Design review of a minibinder against a Clostridiaceae YhcH/YjgK/YiaL family protein

The site on this YhcH/YjgK/YiaL family protein from Clostridiaceae mixes two kinds of chemistry. Aromatic and aliphatic side chains lie along its strands, with lysines, histidines and acidic residues among and around them. A binder has to cover the nonpolar surface while leaving the nearby charges either paired or in contact with water.

Target sequence: MIYSSIRTWRKEEQIYTERLHKALTFLERLDPETMEDEKFVLEEGTIFGFITSVHTEEIEARRPESHGKHMDIQFLIEGREKIGFIRKNHAIEILTDELKEKDNCFYRKDLDGEIFLDLKPGDFAVFFPEDIHRPQCISGEDSAIRKCVIKIRVD

Starting minibinder, 63 residues: QVYRFTDEEQEQLRAQYRARLAARRGIPPSEVSEDDVENAFYGSDDDSQELLWAFVRERRAQQ

Computed backbone of the complex, before any changes:
């Protein structure tokens, strides 16, 4: 898992793969005044994403999840979002294994040792296949957020 | 080269996912749930991605 900001990510630029660098360069160049909620492709077969406006929910309503074939960049554009994080381990029960059908697993909501990332506009997190993440958790009174999600093939 | 979807293209892509789901299940498109369409539209599985890449390739060939 990587937790950083679009304002400072270039200070550690050498830790990012070519695919992550391409995706973060795209996020860095987004214009908040002209961007729209949209689907996009950065690299055919390899990198795609979307900008979406959604509402956060109580932590208990959100399902912890992971992906097998992609890493996720979760980038906050507007509002406040908490994202739960825990590394996979053998004690964490898979409730729904849909890796083949949907590139997704869901886990029990009662996760001992889960930490919460408190994202502000310009913050991002990268979740690898070994990272369990619980996105769209409420942070404060206002539930409205705008975010960009980029999915990158790991292979 | 970055490909950005218009609102119209996003609706067309959703319609393609709905039609494919309907055909595979042997039901009318109107009987496919919106949740199933959205899961495919945002899906990162190989099956959802195949349709996405085909759509992009077709749109680029028309430019």
């Amino acid at each position: 898992m990587i937790y950083s900001s679009i304002r400072t990510w270039r200070k550690e630029e050498q830790i990012y793969t070519e695919r992550l660098h391409k995706a973060l360069t795209f996020l860095e160049r987004l214009d908040p005044e002209t961007m729209e909620d949209e689907k996009f492709v950065l690299e055919e077969g390899t990198i795609f994403g979307f900008i979406t406006s959604v509402h956060t929910e109580e932590i208990e309503a959100r399902r912890p999840e992971s992906h097998g074939k992609h890493m996720d960049i979760q980038f906050l554009i507007e509002g406040r979002e908490k994202i739960g994080f825990i590394r996979k381990n053998h004690a964490i029960e898979i409730l729904t294994d849909e890796l083949k059908e949907k590139d997704n697993c869901f886990y029990r909501k009662d996760l001992d040792g889960e930490i919460f990332l408190d994202l502000k506009p310009g913050d991002f997190a990268v979740f690898f296949p070994e990272d369990i993440h619980r996105p769209q958790c409420i942070s404060g009174e206002d539930s409205a957020i705008r975010k960009c999600v980029i999915k990158i093939r790991v292979d | 080269q970055v490909y950005r979807f218009t609102d119209e293209e996003q609706e067309q892509l959703r319609a393609q996912y709905r039609a494919r789901l309907a055909a595979r299940r042997g039901i009318p498109p109107s009987e496919v749930s919106e949740d199933d369409v959205e899961n495919a539209f945002y899906g990162s599985d190989d099956d959802s991605q195949e349709l996405l890449w085909a759509f992009v390739r077709e749109r680029r060939a028309q430019q």

Every binding outcome here, like every structure, comes from computation rather than measurement.

In the starting model, the binder's N-terminal loop runs along a target strand, with Y3 and F5 making backbone hydrogen bonds to target V41 and K39. Binder helices 1 and 2 also meet target K39, the loop after helix 2 reaches target H70 and E101 to D103, and helix 3 lies across target V41, E44 and F48. Each variant is built on the best design so far, called the reference, and compared with it. All mutations are in the binder, and target residues are marked as such.

1. The interaction made by the F5M, D46P and Q49V variant is predicted to keep the strength of the reference. In the N-terminal loop, M5 retains the backbone hydrogen bond and packing with target K39 but loses the contact with target F40. In helix 3, P46 gives up salt bridges to target K69 and R153, while V49 rests against target F48 as the glutamine does. The salt bridges may be worth little, though losses and gains could also cancel. The starting design remains the reference.

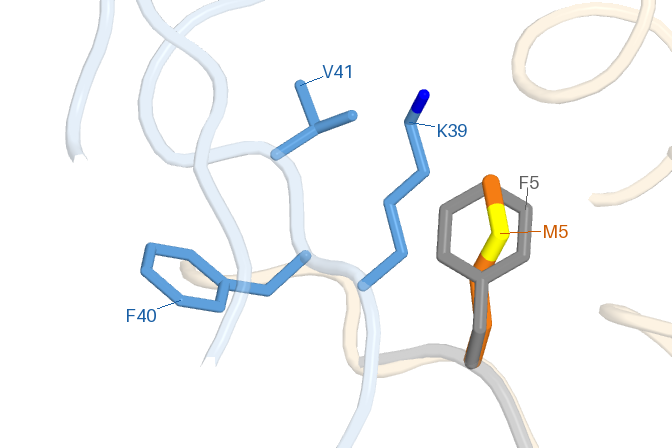
F5M beside target K39, F40 and V41, with the old side chain in gray, the new one in orange and the target's residues in blue. Dashes in these pictures mark polar contacts in a single prediction; the text follows the consensus of the predictions, so the two can differ.

2. With S44G, the binder is computed to be on par with the reference. S44, in the loop after helix 2, sits against target F48, H70 and D103 and hydrogen bonds to the last of these. Glycine only grazes this region. Elsewhere, binder N39 gains contact with target K102, and binder R60 loses its salt bridge to target E44. The serine's hydrogen bond appears dispensable in this setting, but removing it brings no benefit, and S44 stays.

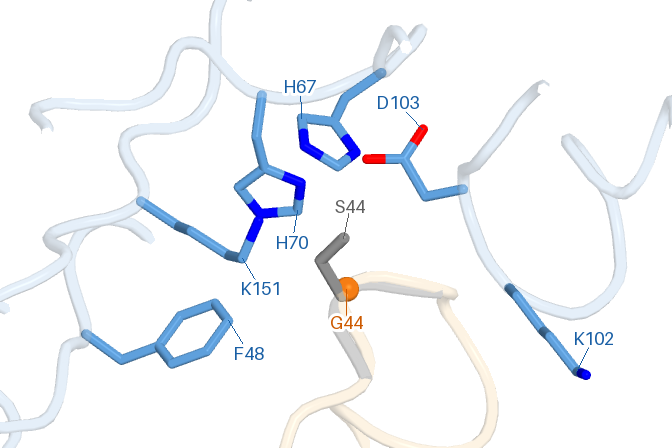
S44G among target F48, H67, H70, K102, D103 and K151.

3. When Y42E and L52E are introduced into the reference, predicted binding declines sharply. In helix 2, E42 still touches target F50, but offers it a carboxylate in place of an aromatic ring. In helix 3, E52 forms a salt bridge with target K39 and loses the leucine's contact with target F48, which binder W53 also leaves. A plausible reading is that the new ion pair cannot repay the cost of putting charges beside two phenylalanines. The share of each mutation is unknown, and both are dropped.

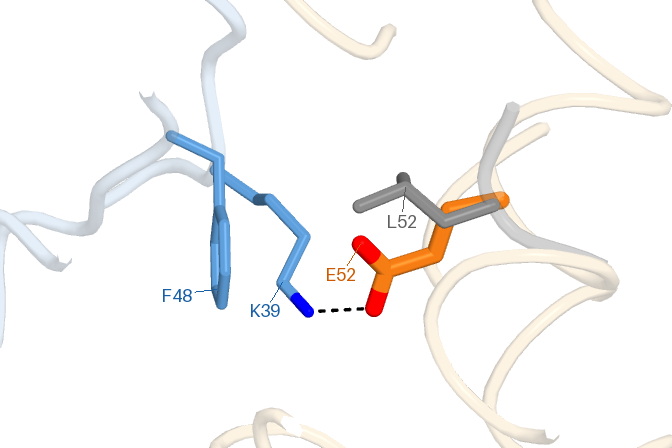
L52E with target K39 and F48.

4. The D45W and Q49V variant is predicted to bind the target better. In the loop before helix 3, D45 lies against target E101 and K102, whereas W45 contacts only the lysine. This removes an acid from beside another acid and supplies a broad ring, a generally good partner for a lysine side chain. V49 stays on target F48, and binder L52 and V56 now reach target V41, although binder D46 loses its salt bridge to target R153. Q49V also appears in the neutral variant 1, which hints at a role for the tryptophan without isolating it. Both mutations enter the reference.

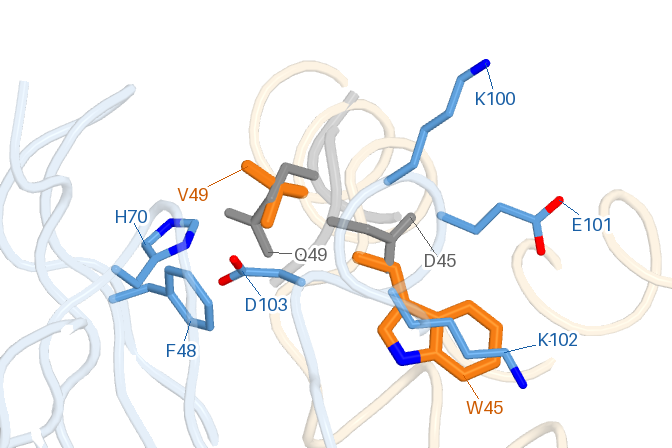
D45W and Q49V with target F48, H70 and the stretch from K100 to D103.

5. The modelled interaction of the L52Q variant matches the reference in strength. Glutamine preserves this helix 3 position's contacts with target K39, V41 and F48, and adds a hydrogen bond to the lysine. Unlike the glutamate in variant 3, it is uncharged and stays against the aromatic ring. The new bond may simply offset the cost of partly burying an amide. The reference keeps L52.

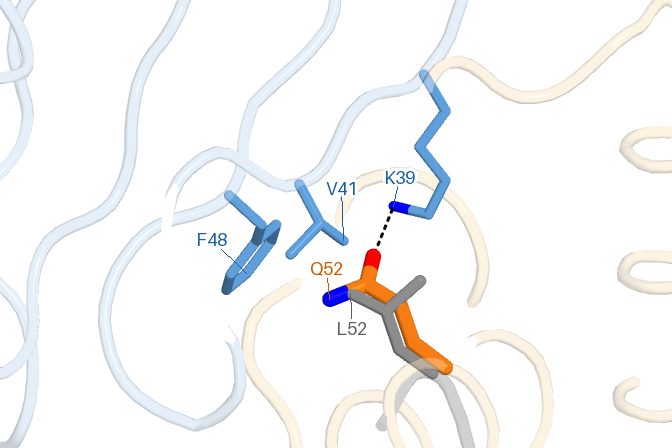
L52Q next to target K39, V41 and F48.

6. With Y17L, the binder is expected to hold the target more tightly than the reference does. Position 17 is in helix 1, and neither side chain makes a lasting contact with the target. The differences appear elsewhere: binder D46 gains packing and a backbone hydrogen bond with target E101, while binder R25 comes near the like charge of target K102. Leucine may alter how the binder's helices settle together, but the contacts give no direct explanation. Y17L is carried forward.

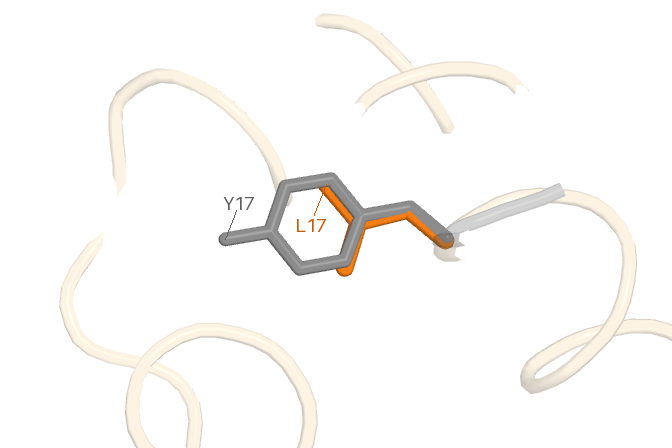
Y17L, with no target residue near enough to be drawn.

7. When D46P, L52Q and W53T are introduced together, predicted binding improves. All three lie in helix 3. P46 exchanges the aspartate's salt bridge to target K69 and its contacts with target E101 for packing against target K102, and proline often suits the first turn of a helix. Q52 leaves target V41, stays on target F48 and hydrogen bonds to target K39. W53 spreads over target V41, E44, G45 and F48, whereas the smaller T53 touches target E44 and hydrogen bonds to the backbone of target G45. Binder F5, V49 and V56 gain contacts with target V41, G45 and E44 respectively, while binder Q10 loses its contact with target E38 and its bond to target K39. Removing the bulky ring may let the helix seat differently, but the gain belongs to the set, and all three mutations enter the reference.

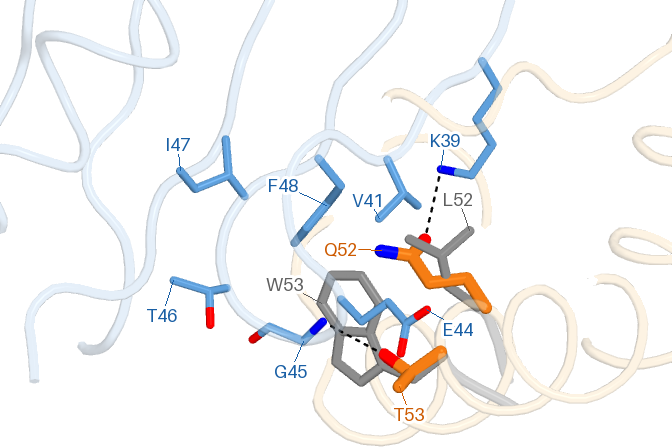
W53T and L52Q with target K39, V41 and the segment from E44 to F48.

8. The F41I, G43E and S44Q variant is predicted to bind the target far worse. In the reference, F41 of helix 2 lies against target K39 and hydrogen bonds to it through the backbone. In the following loop, G43 skims target F48 and K151, and S44 engages target H70 and D103. The variant cannot be placed reliably on the target, so its contacts are unknown. Larger loop residues might crowd the site or distort the turn, and a β-branched isoleucine might replace the ring poorly. None of these mutations is kept.

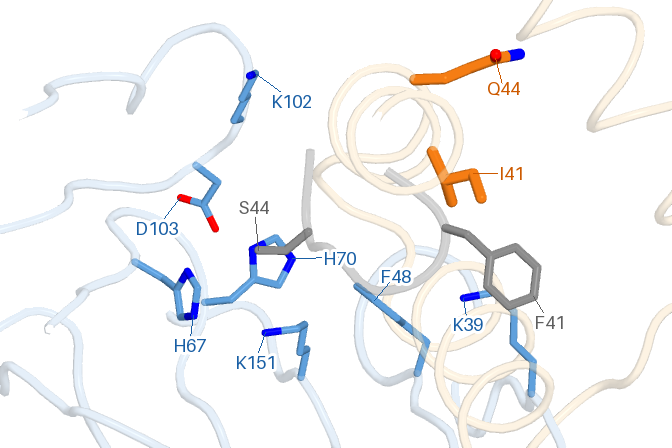
S44Q and F41I, with the variant laid onto the earlier design's pose, near target K39, F48, H70 and D103.

9. The interaction made by the F5S variant loses much of its predicted strength against the reference. S5 keeps the backbone pairing and packing with target K39 and even adds a hydrogen bond to that residue's backbone. It loses the phenylalanine's contacts with target F40 and V41, however, and binder Q10 and Q52 lose their packing and hydrogen bond, respectively, with target K39. Extra hydrogen bonding seems a poor substitute for nonpolar bulk at this point on the strand. F5 stays.

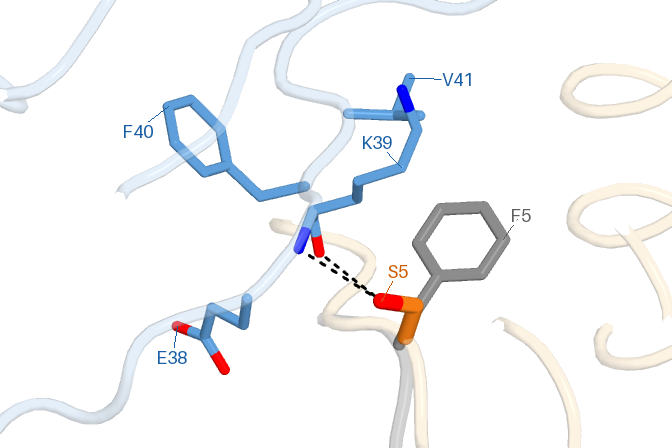
F5S alongside target E38, K39, F40 and V41.

10. With Q1K and F5A, the binder is computed to be looser than the reference. Residue 1 only brushes the target as either glutamine or lysine. A5 maintains the backbone bond to target K39 but, like serine, falls short of target F40 and V41, and binder T53 loses contact with target E44. Given variant 9, the missing ring is the likelier cause, although Q1K is not tested separately. Both mutations are dropped.

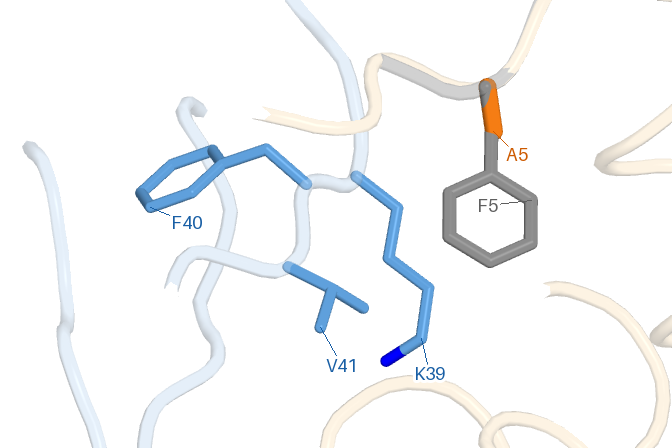
F5A facing target K39, F40 and V41.

11. When W45D and Q52K are introduced into the reference, modelled binding declines steeply. The restored loop aspartate still touches target K102, but neighbouring binder P46 no longer does. In helix 3, K52 remains on target F48 and replaces the hydrogen bond to target K39 with a close approach of two positive charges. Repulsion and the loss of the tryptophan's surface are both reasonable explanations, and this variant cannot separate them. The reference is unchanged.

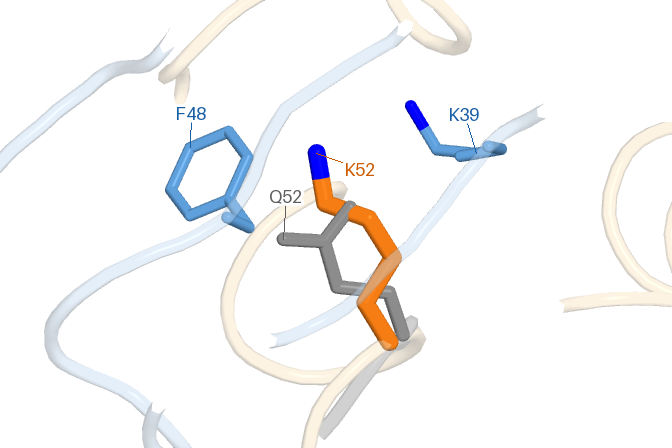
Q52K near target K39 and F48.

12. The Y3F variant is predicted to bind the target about as well. This N-terminal loop residue meets target V41 through a backbone hydrogen bond, which survives removal of the hydroxyl. Binder F5 loses contact with target F40 and binder P46 with target K102, without evident cost. Position 3 appears to contribute mainly through its backbone, though only aromatic residues are compared. Y3 stays.

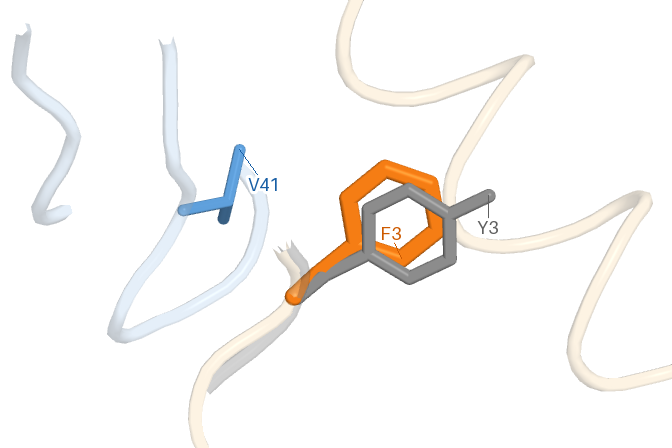
Y3F beside target V41.

13. The computed interaction of the G43K variant loses strength against the reference. Like the glycine, K43 makes only glancing contact with target F48 and K151, and it approaches target E65 without forming a salt bridge. The adjacent binder S44 loses its packing against target D103, although binder R4, Q10 and Q52 gain contacts elsewhere. The loop may need glycine's backbone freedom, or a positive charge may sit poorly near target K151, but the contacts do not settle the cause. G43 is retained.

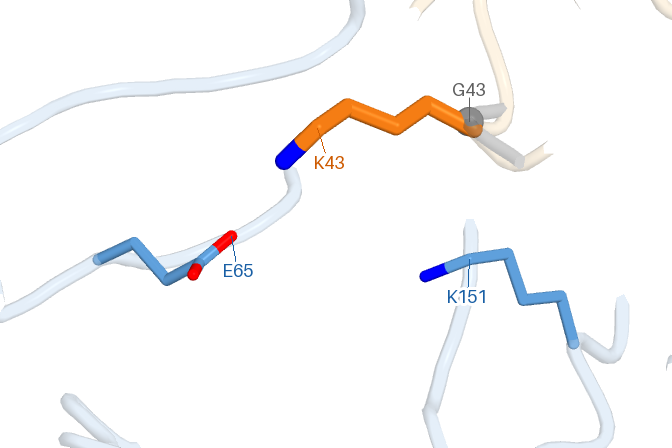
G43K with target E65 and K151.

14. With E9D and E58A, the binder is expected to be on par with the reference. These positions, in helices 1 and 3, have no persistent contact with the target before or after mutation. Nearby contacts shift, with binder Q10 moving its packing from target K39 to target E38 and bonding to the lysine's backbone. The result fits two positions outside the interface, and neither mutation is adopted.

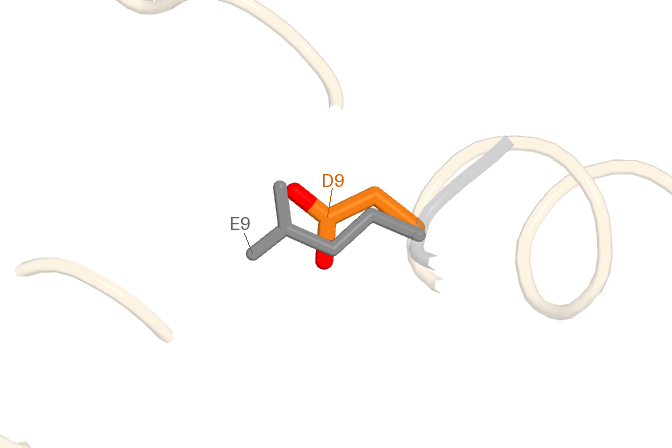
E9D, with no target residue close enough to appear.

15. When Q10E is introduced into the reference, predicted binding holds steady. In helix 1, E10 still lies against target K39 and adds a hydrogen bond to its backbone, but forms no salt bridge with it. Binder F5 loses its contacts with target F40 and V41, so those contacts alone may not explain the cost of shrinking that residue. The reference keeps Q10.

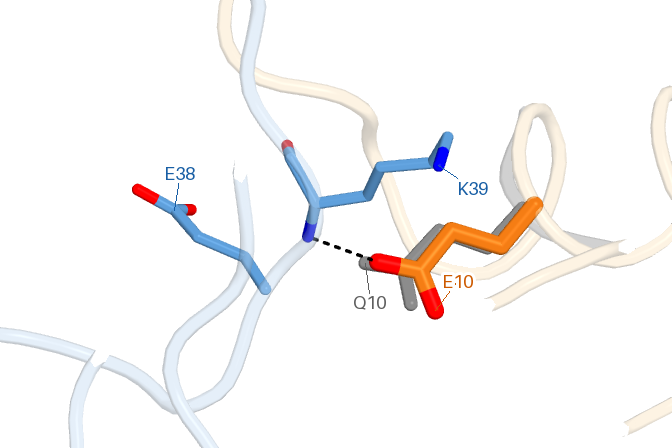
Q10E next to target E38 and K39.

16. The T53A variant is modelled to bind the target about as well. Alanine keeps this helix 3 position against target E44 and gives up the hydrogen bond to the backbone of target G45. That bond therefore seems an unlikely source of the gain in variant 7. If position 53 contributes there, smaller size is the more plausible reason. T53 stays.

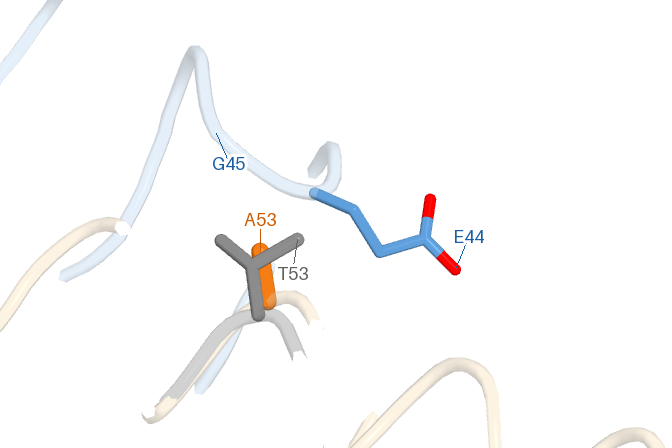
T53A beside target E44 and G45.

The best design overall is variant 7, which carries Y17L, D45W, D46P, Q49V, L52Q and W53T. It is predicted to bind far better than the starting design, and its interface is modelled with confidence.

Final sequence: QVYRFTDEEQEQLRAQLRARLAARRGIPPSEVSEDDVENAFYGSWPDSVELQTAFVRERRAQQ

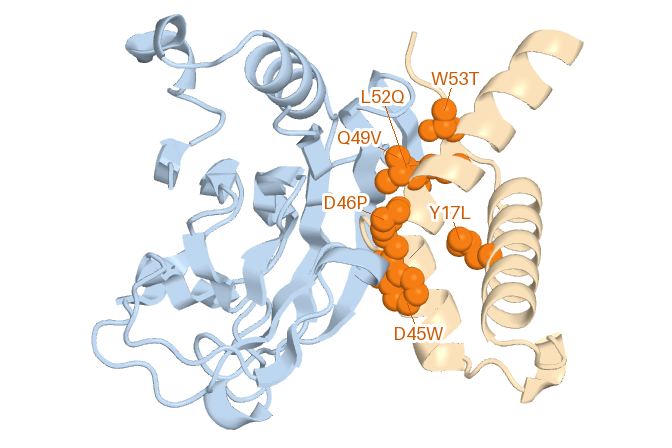
The whole final complex, with the target in pale blue, the binder in pale orange and the side chains that differ from the start as orange spheres.

The predictions favor a binder that pairs its backbone with the target strand through positions 3 and 5 and carries a large nonpolar side chain at 5. Phenylalanine serves there, and methionine is tolerated in one combination. Target K39 is the hub, surrounded by binder F5, Q10, L13, F41 and an uncharged leucine or glutamine at 52. Binder Y42 and V49 cover target F50 and F48, and a small residue at 53 suffices beside target E44, which pairs with binder R57 and R60. Around the loop into helix 3, the favored arrangement is glycine at 43, a small residue at 44, and W45 and P46 against target K102, though the last two are supported only in combinations. Away from the interface, leucine is preferred to tyrosine at 17.

The predictions argue against a small side chain at 5 and lysine at 43. With less certainty, because the mutations come in groups, they also disfavor either charge at 52, an acid at 42 or 45, and enlarging positions 43 and 44 while replacing F41.